# Reading substitutions in a minibinder against YbeY

The binder covers an exposed sheet edge on endoribonuclease YbeY from Burkholderiales, along with a neighbouring hydrophobic patch and a cluster of histidines. Its first strand pairs with that edge, its first helix leans against the patch, and an acidic loop reaches nearby target arginines.

Target sequence: MTDLSLSVQYAVDAPDLPRWRLRGWVKRAIAGARTHLENQLDIEQVVLTIRLIDEVEARELNRTFRGRDYATNVLTFNFDPAPGTETIFQADIAICEAVLRQEATQQHKPVLDHAAHLCIHATLHALGFEHETDDQAQEMESLETEILAGMGIADPYQVRN

Starting binder: QSSPKVERFLKMLGEHYLKGIPEDTLVKIIVYPHSGPEADEDDEPVTVTGRLKDIKRHIRENPELDSSASDEEDDQ

Modelled complex:
Amino acid sequence: MTDLSLSVQYAVDAPDLPRWRLRGWVKRAIAGARTHLENQLDIEQVVLTIRLIDEVEARELNRTFRGRDYATNVLTFNFDPAPGTETIFQADIAICEAVLRQEATQQHKPVLDHAAHLCIHATLHALGFEHETDDQAQEMESLETEILAGMGIADPYQVRN
Amino acid sequence: QSSPKVERFLKMLGEHYLKGIPEDTLVKIIVYPHSGPEADEDDEPVTVTGRLKDIKRHIRENPELDSSASDEEDDQ
Repeated sequence: MTDLSLSVQYAVDAPDLPRWRLRGWVKRAIAGARTHLENQLDIEQVVLTIRLIDEVEARELNRTFRGRDYATNVLTFNFDPAPGTETIFQADIAICEAVLRQEATQQHKPVLDHAAHLCIHATLHALGFEHETDDQAQEMESLETEILAGMGIADPYQVRN
Repeated sequence: QSSPKVERFLKMLGEHYLKGIPEDTLVKIIVYPHSGPEADEDDEPVTVTGRLKDIKRHIRENPELDSSASDEEDDQ
């Protein structure tokens, strides 16, 4: 059983993303990660802050950390645990609501499906999943797809042809 | 040394993202590209890893943040 502490900060109005919806997606990501890892990793506590931001803040973050002068959709700060607390996961997640909506339109998918994917993706990063190697990317994307499928959401990594 | 705009950015980070985090904490920052049709096909996520204090030092030493935050173009 995992103890979840979720704080949500609204720098913008985001009526489609109330705290209970974000919490539900985060809980699904945690549950999926625990099932996937079985006995390999003990997840006792997750401390997350999700901040919904405007394009100005998202642009500043992307330029500073990624070197690109446009608004990013999501950014995560993952904090390494203190010694003796390796079962406690802490992260901050920034989500730009406007970019999320633009991407959903451009990709012809429901805004909430796209939001669920980004939120679950960021939460898995907070739990230590990586995608730097092909094997890591495949593992993480497969887990994301499984979690989303349980929610009735189409595979975000499916490529036509 | 660092510009006032960089210090405002660092203050914003400390107020909203890094509250209570010790300066020696190893932090991994993952930033994703815009995934819409105008995205560059070679555009990939960037991961920045380091001690919080070292990341802040890097930001102070790279004044390019000022140009983005203050866009030098006249918009009148």

The structures here, and the binding outcomes drawn from them, are computed rather than measured. Each candidate is made from the best design so far and compared with it, and only improvements carry forward.

## 1. F9L

Predicted binding by the F9L variant surpasses that of the starting design. In the binder's first helix, Phe9 rests against target Glu60, Leu61, Thr64 and Phe65, while leucine reaches only Glu60 and Thr64. Fewer contacts don't readily explain a gain, though binder His34 does acquire a backbone hydrogen bond to target Thr72. F9L carries forward.

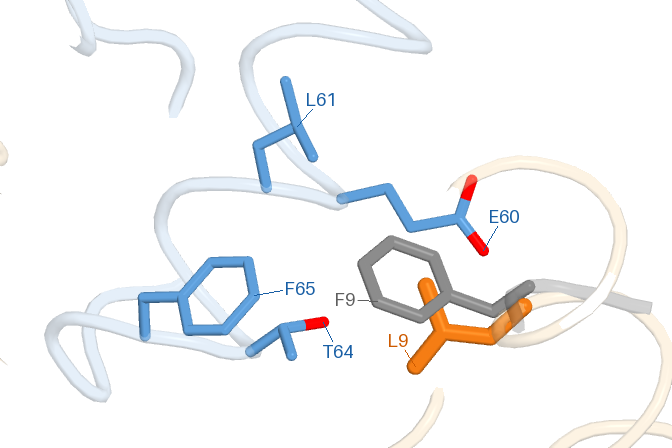
F9L beside target Glu60, Leu61, Thr64 and Phe65, with the old side chain gray, the new one orange and target residues blue. In every panel, a dashed line is a polar contact in that particular model; the description keeps to bonds found in a majority of the models.

## 2. A39G

Put simply, A39G is predicted to make this binder stick less tightly. The binder's loop alanine only grazes target Tyr70, and glycine makes no lasting contact. Extra flexibility may unsettle the loop, since binder His34 also leaves Tyr70.

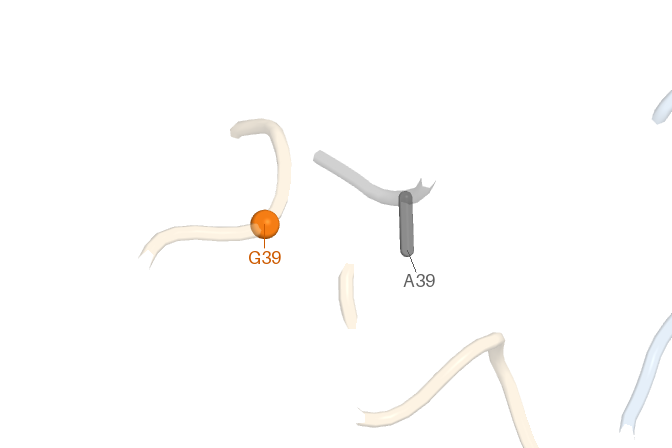
A39G, with the old binder laid onto the new pose and no target residue close enough to draw.

## 3. L65M

On a quick pass, L65M seems to hurt modelled binding. Binder Leu65 sits in a loop against target Arg63 and Thr64, and methionine retains only Thr64. Branched leucine may fit this helix surface better.

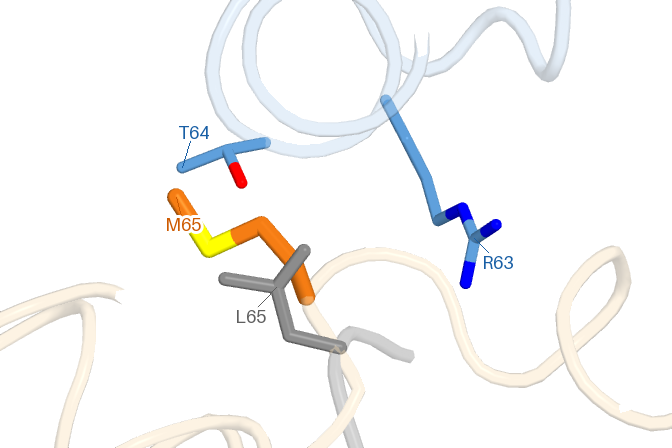
L65M beside target Arg63 and Thr64.

## 4. Y17K+L18I+I30T

After Y17K+L18I+I30T, the binder is expected to show a large loss in affinity. In the binder's loop, Tyr17 hydrogen-bonds to target Glu57 and nestles among Arg51, Leu61, Phe77 and Ala94, while binder Leu18 covers target Phe77 and Phe79. The binder's strand residue Ile30 meets target His125.

The variant cannot be placed reliably, so its contacts are unknown. Lysine near target Arg51 is a plausible problem, but no substitution is isolated.

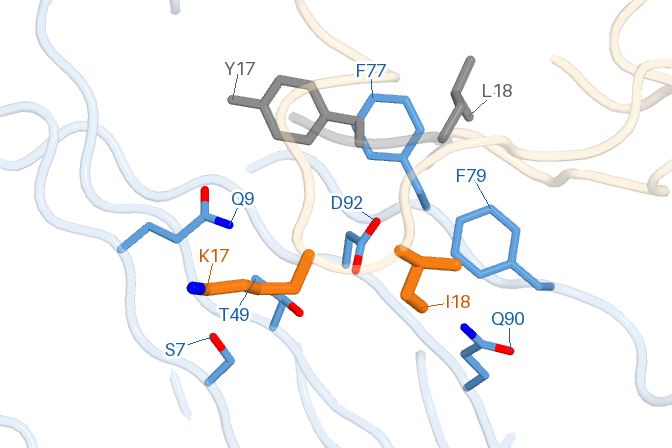
Y17K and L18I laid onto the earlier design's pose, near target Gln9, Phe77, Phe79 and Asp92.

## 5. P37D

Computed binding by the P37D variant resembles that of the best design so far. The binder's loop proline just brushes target Gln102 and Gln106, and aspartate finds no stable partner, so there is probably little to lose. Proline stays.

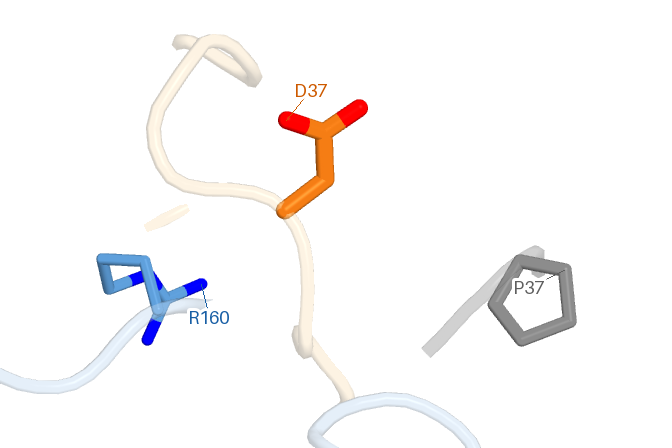
P37D near target Arg160, with the old binder laid onto the new pose.

## 6. I21P+V48A+I59M

In short, I21P+V48A+I59M is predicted to make the binder hold on far less tightly. Binder Ile21, in a loop, contacts target Phe79. Binder Val48 and Ile59, in the second strand and second helix, both meet target Phe65. No trustworthy pose emerges for the variant. Disrupted hydrophobic packing is a reasonable guess, but the blame cannot be divided.

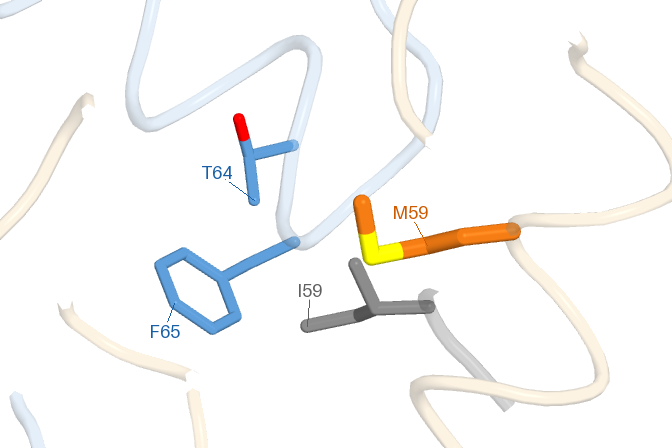
I59M beside target Thr64 and Phe65.

## 7. I30Q

At first look, I30Q seems to hurt predicted binding. The binder's strand keeps its backbone pairing with target Thr76, but glutamine trades packing against target His125 for hydrogen bonds to Asn78 and Glu130. Those bonds may not repay the lost packing and the cost of stripping water from an amide.

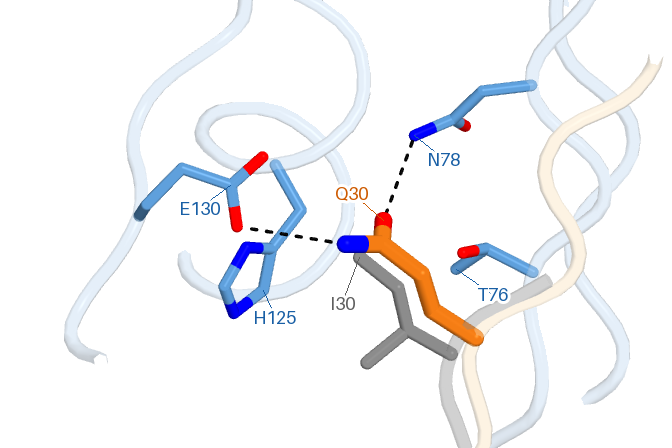
I30Q among target Thr76, Asn78, His125 and Glu130.

## 8. H16F

After H16F, the binder shows a large loss in computed affinity. His16, in the binder's first helix, both touches and hydrogen-bonds to target Arg51. Phenylalanine keeps the contact without the bond. A larger, nonpolar ring may be poorly suited to this charged spot.

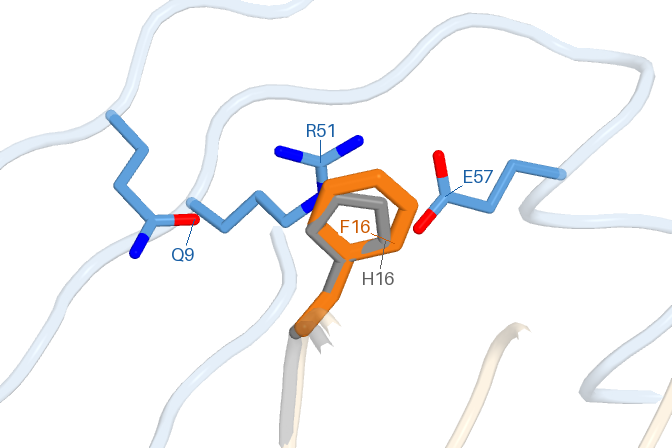
H16F near target Gln9, Arg51 and Glu57.

## 9. I30F

Modelled binding by the I30F variant is about level with the best design so far. Phenylalanine preserves the backbone bond to target Thr76 and the His125 contact, and also touches Asn78. Set beside I30Q, this suggests that nonpolar packing against His125 is what counts. The binder keeps Ile30.

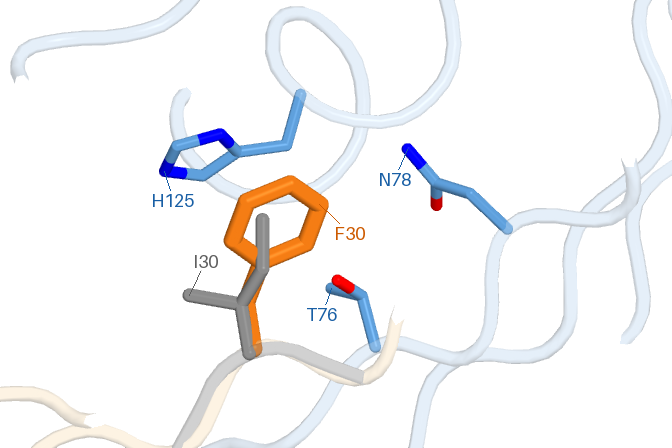
I30F beside target Thr76, Asn78 and His125.

## 10. L65F

Put simply, L65F loosens the binder's predicted grip. Like methionine, phenylalanine keeps target Thr64 but loses Arg63, and binder His34 again lets go of target Thr72. Hydrophobicity alone appears insufficient here, and leucine's shape may matter.

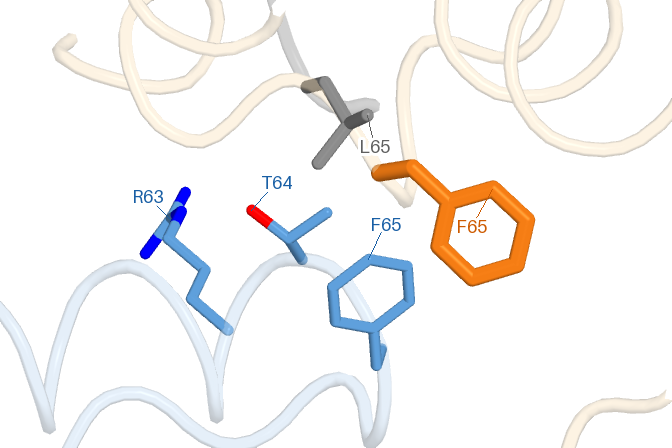
L65F beside target Arg63, Thr64 and Phe65.

## 11. L26D

The quick read on L26D is that it seems to hurt computed binding badly. Leu26, in the binder's first strand, pairs its backbone with target Asp80 and lies against that residue. Aspartate keeps the pairing but brings two negative charges together, making repulsion the likely cause.

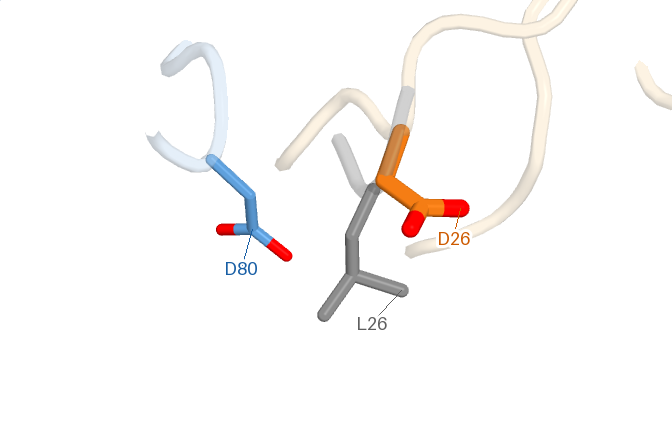
L26D beside target Asp80.

## 12. H34G

After H34G, the binder is expected to gain affinity over the best design so far. Its loop histidine contacts target Tyr70, Thr72, Val99 and Glu103, whereas glycine keeps only the backbone bond to Thr72. However, binder Pro33 gains backbone bonds to target Tyr70 and Thr72, and binder Leu13 regains target Phe77. Glycine may let the loop settle closer. H34G carries forward alongside F9L.

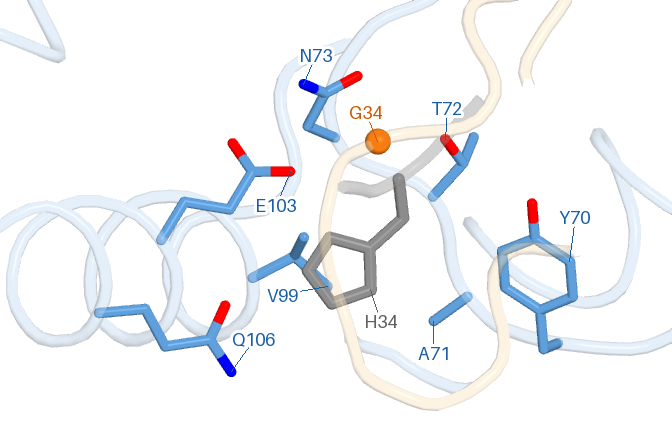
H34G among target Tyr70, Thr72, Val99 and Glu103.

## 13. I55S

Predicted binding by the I55S variant trails that of the best design so far. Ile55, in the binder's second helix, scarcely reaches target Phe65, and serine has no persistent contact. Contacts shift elsewhere, with binder Pro33 losing its new backbone bonds, so isoleucine may work by supporting the binder's own fold.

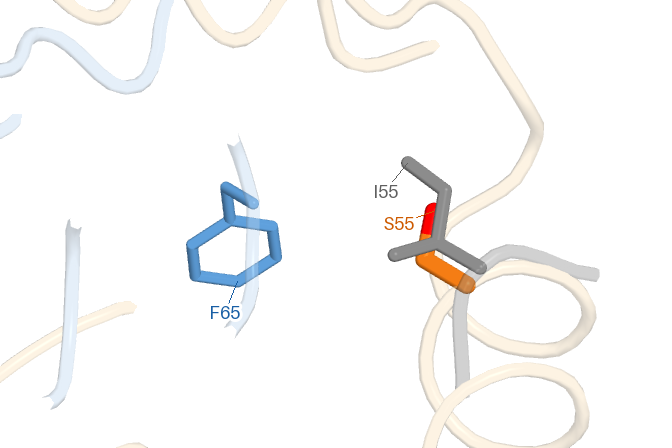
I55S near target Phe65.

## 14. L9F+L18M+Y32E

In plain terms, L9F+L18M+Y32E is predicted to make the binder stick more tightly. Restored binder Phe9 adds target Leu61 to its contacts. Binder Met18 still covers target Phe77 and Phe79 and adds a backbone bond to Asp92. In the binder's first strand, Glu32 keeps tyrosine's hydrogen bonds to target His121 and His131 and adds His125.

A carboxylate plausibly suits that histidine cluster, but no single substitution can claim the gain. All three carry forward, undoing F9L.

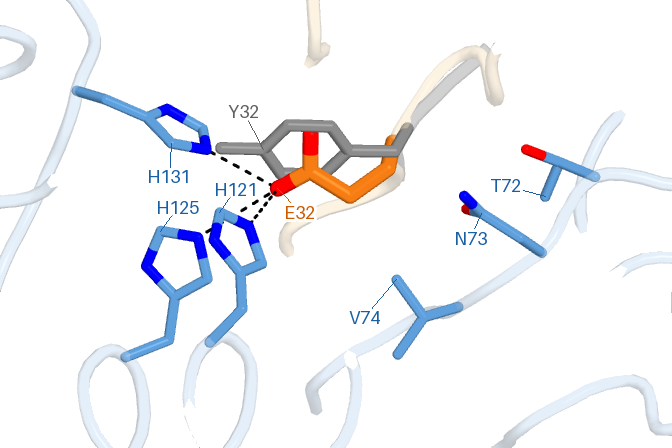
Y32E among target Thr72, Val74, His121, His125 and His131.

## 15. L13K

On a quick pass, L13K seems to hurt modelled binding. Leu13, in the binder's first helix, lies against target Phe65 and Phe77. Lysine instead touches target Leu61 and forms salt bridges with Glu57 and Glu60, while binder Phe9 and Met12 lose contacts. The charge pairs apparently cannot replace the hydrophobic packing.

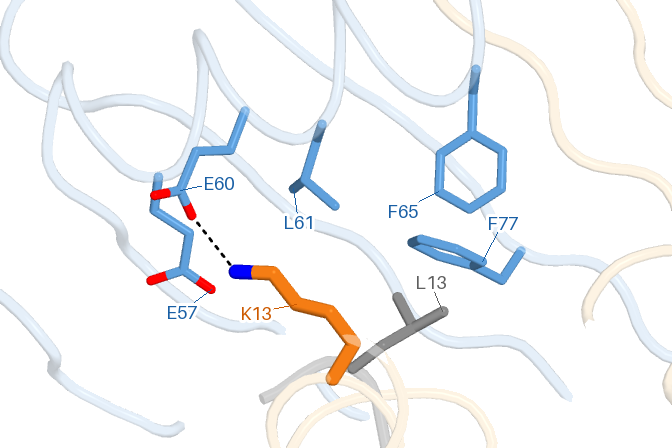
L13K among target Glu57, Glu60, Leu61, Phe65 and Phe77.

## 16. H16N

After H16N, expected affinity is on a par with the best design so far. Asparagine touches target Arg51 without histidine's hydrogen bond. Losing that bond is therefore unlikely to explain H16F by itself. Size or polarity fits both results better, although the backgrounds differ. The binder keeps His16.

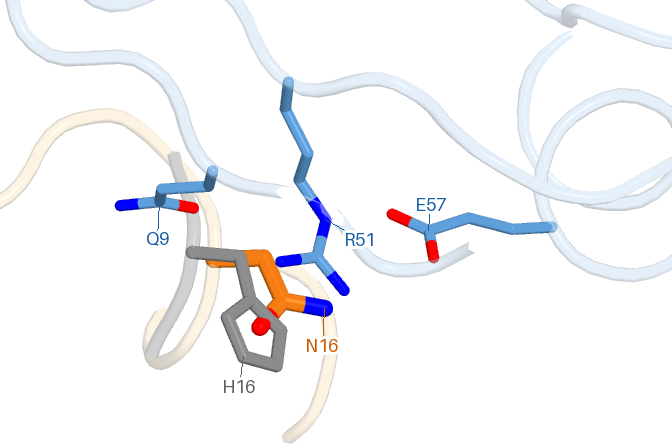
H16N near target Gln9, Arg51 and Glu57.

## 17. D43P

Computed binding by the D43P variant resembles that of the best design so far. The binder's loop aspartate forms salt bridges with target Arg66 and Arg68 and a hydrogen bond to Tyr70, while proline only skims Arg66. Binder Asp42 takes up a bridge to Arg66, which may compensate. Asp43 stays.

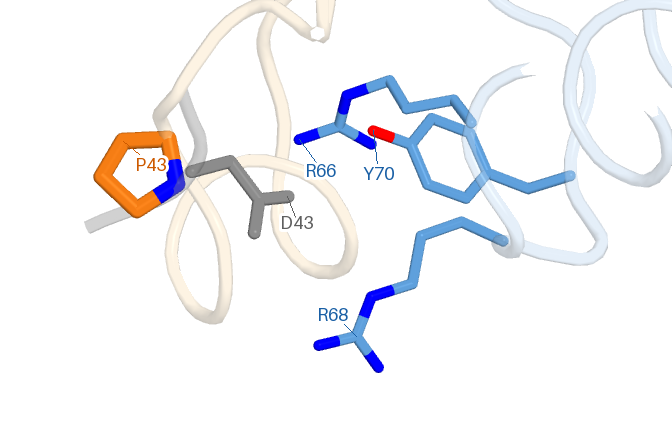
D43P beside target Arg66, Arg68 and Tyr70.

## 18. E38Y

Put simply, E38Y is predicted to leave the binder sticking much as before. Both side chains rest on target Tyr70, suggesting a tolerant loop position. The substitution is not kept.

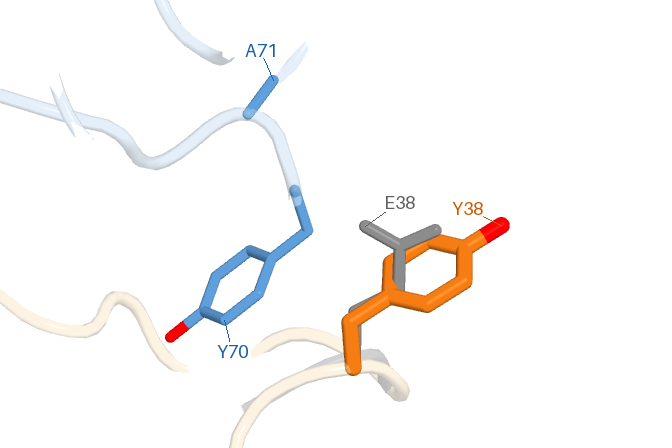
E38Y beside target Tyr70 and Ala71.

## 19. F9Y+D40P+I59A

At first look, F9Y+D40P+I59A seems to hurt predicted binding. Binder Tyr9 keeps target Glu60 but loses Leu61 and Thr64. At binder loop position 40, proline trades a salt bridge with target Arg68 for contact with Tyr70. Binder Ala59 no longer holds target Thr64 and Phe65. Any of these losses could contribute.

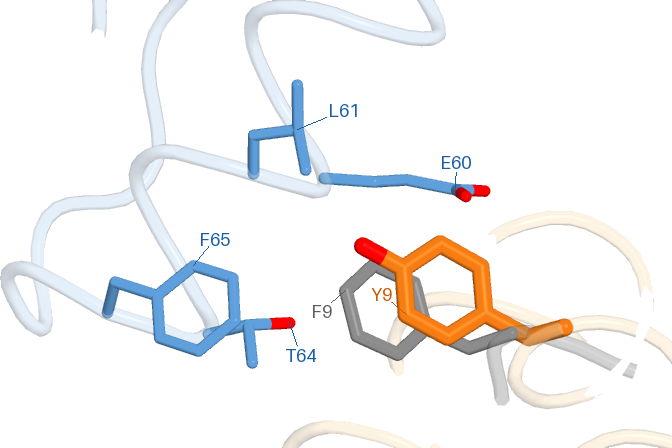
F9Y beside target Glu60, Leu61, Thr64 and Phe65.

## What this target wants from a binder

The overall best is candidate 14, which differs from the start by L18M+Y32E+H34G and is predicted to bind far better.

Final binder: QSSPKVERFLKMLGEHYMKGIPEDTLVKIIVEPGSGPEADEDDEPVTVTGRLKDIKRHIRENPELDSSASDEEDDQ

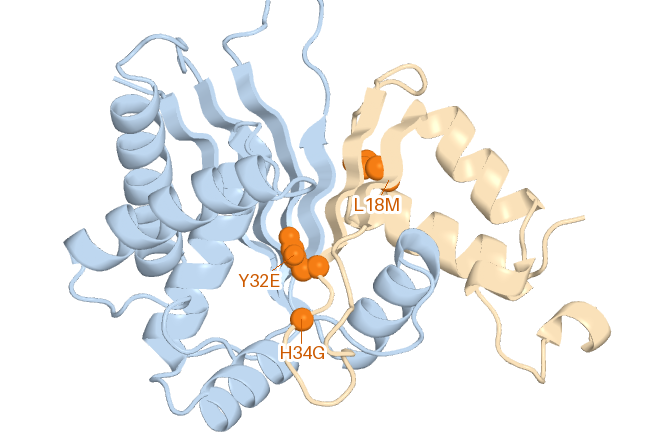
The final complex, with the target pale blue, the binder pale orange and side chains that differ from the start as orange spheres.

The predictions favor a binder strand whose backbone at positions 26, 28, 30 and 32 pairs with target Asp80, Asn78, Thr76 and Val74. Along it, they prefer leucine to aspartate at 26, and isoleucine or phenylalanine to glutamine at 30. Glycine is favored just beyond, at 34. Binder Glu32 and Met18 have support only as part of a combination.

Around target Phe65, Phe77 and Phe79, the modelled interface rests on hydrophobic binder residues, including Leu13, Tyr17, Met18, Ile21, Val48 and Ile59. The predictions also favor keeping binder Ile55 and Leu65, with histidine or asparagine at 16. At 9, leucine beats phenylalanine when changed alone, though the best design carries phenylalanine. Binder loop positions 37, 38 and 43 tolerate the substitutions tried.

The predictions argue against an acid facing target Asp80, a bulky nonpolar ring at binder position 16, and giving up hydrophobic packing at binder positions 13 or 30 in exchange for polar contacts.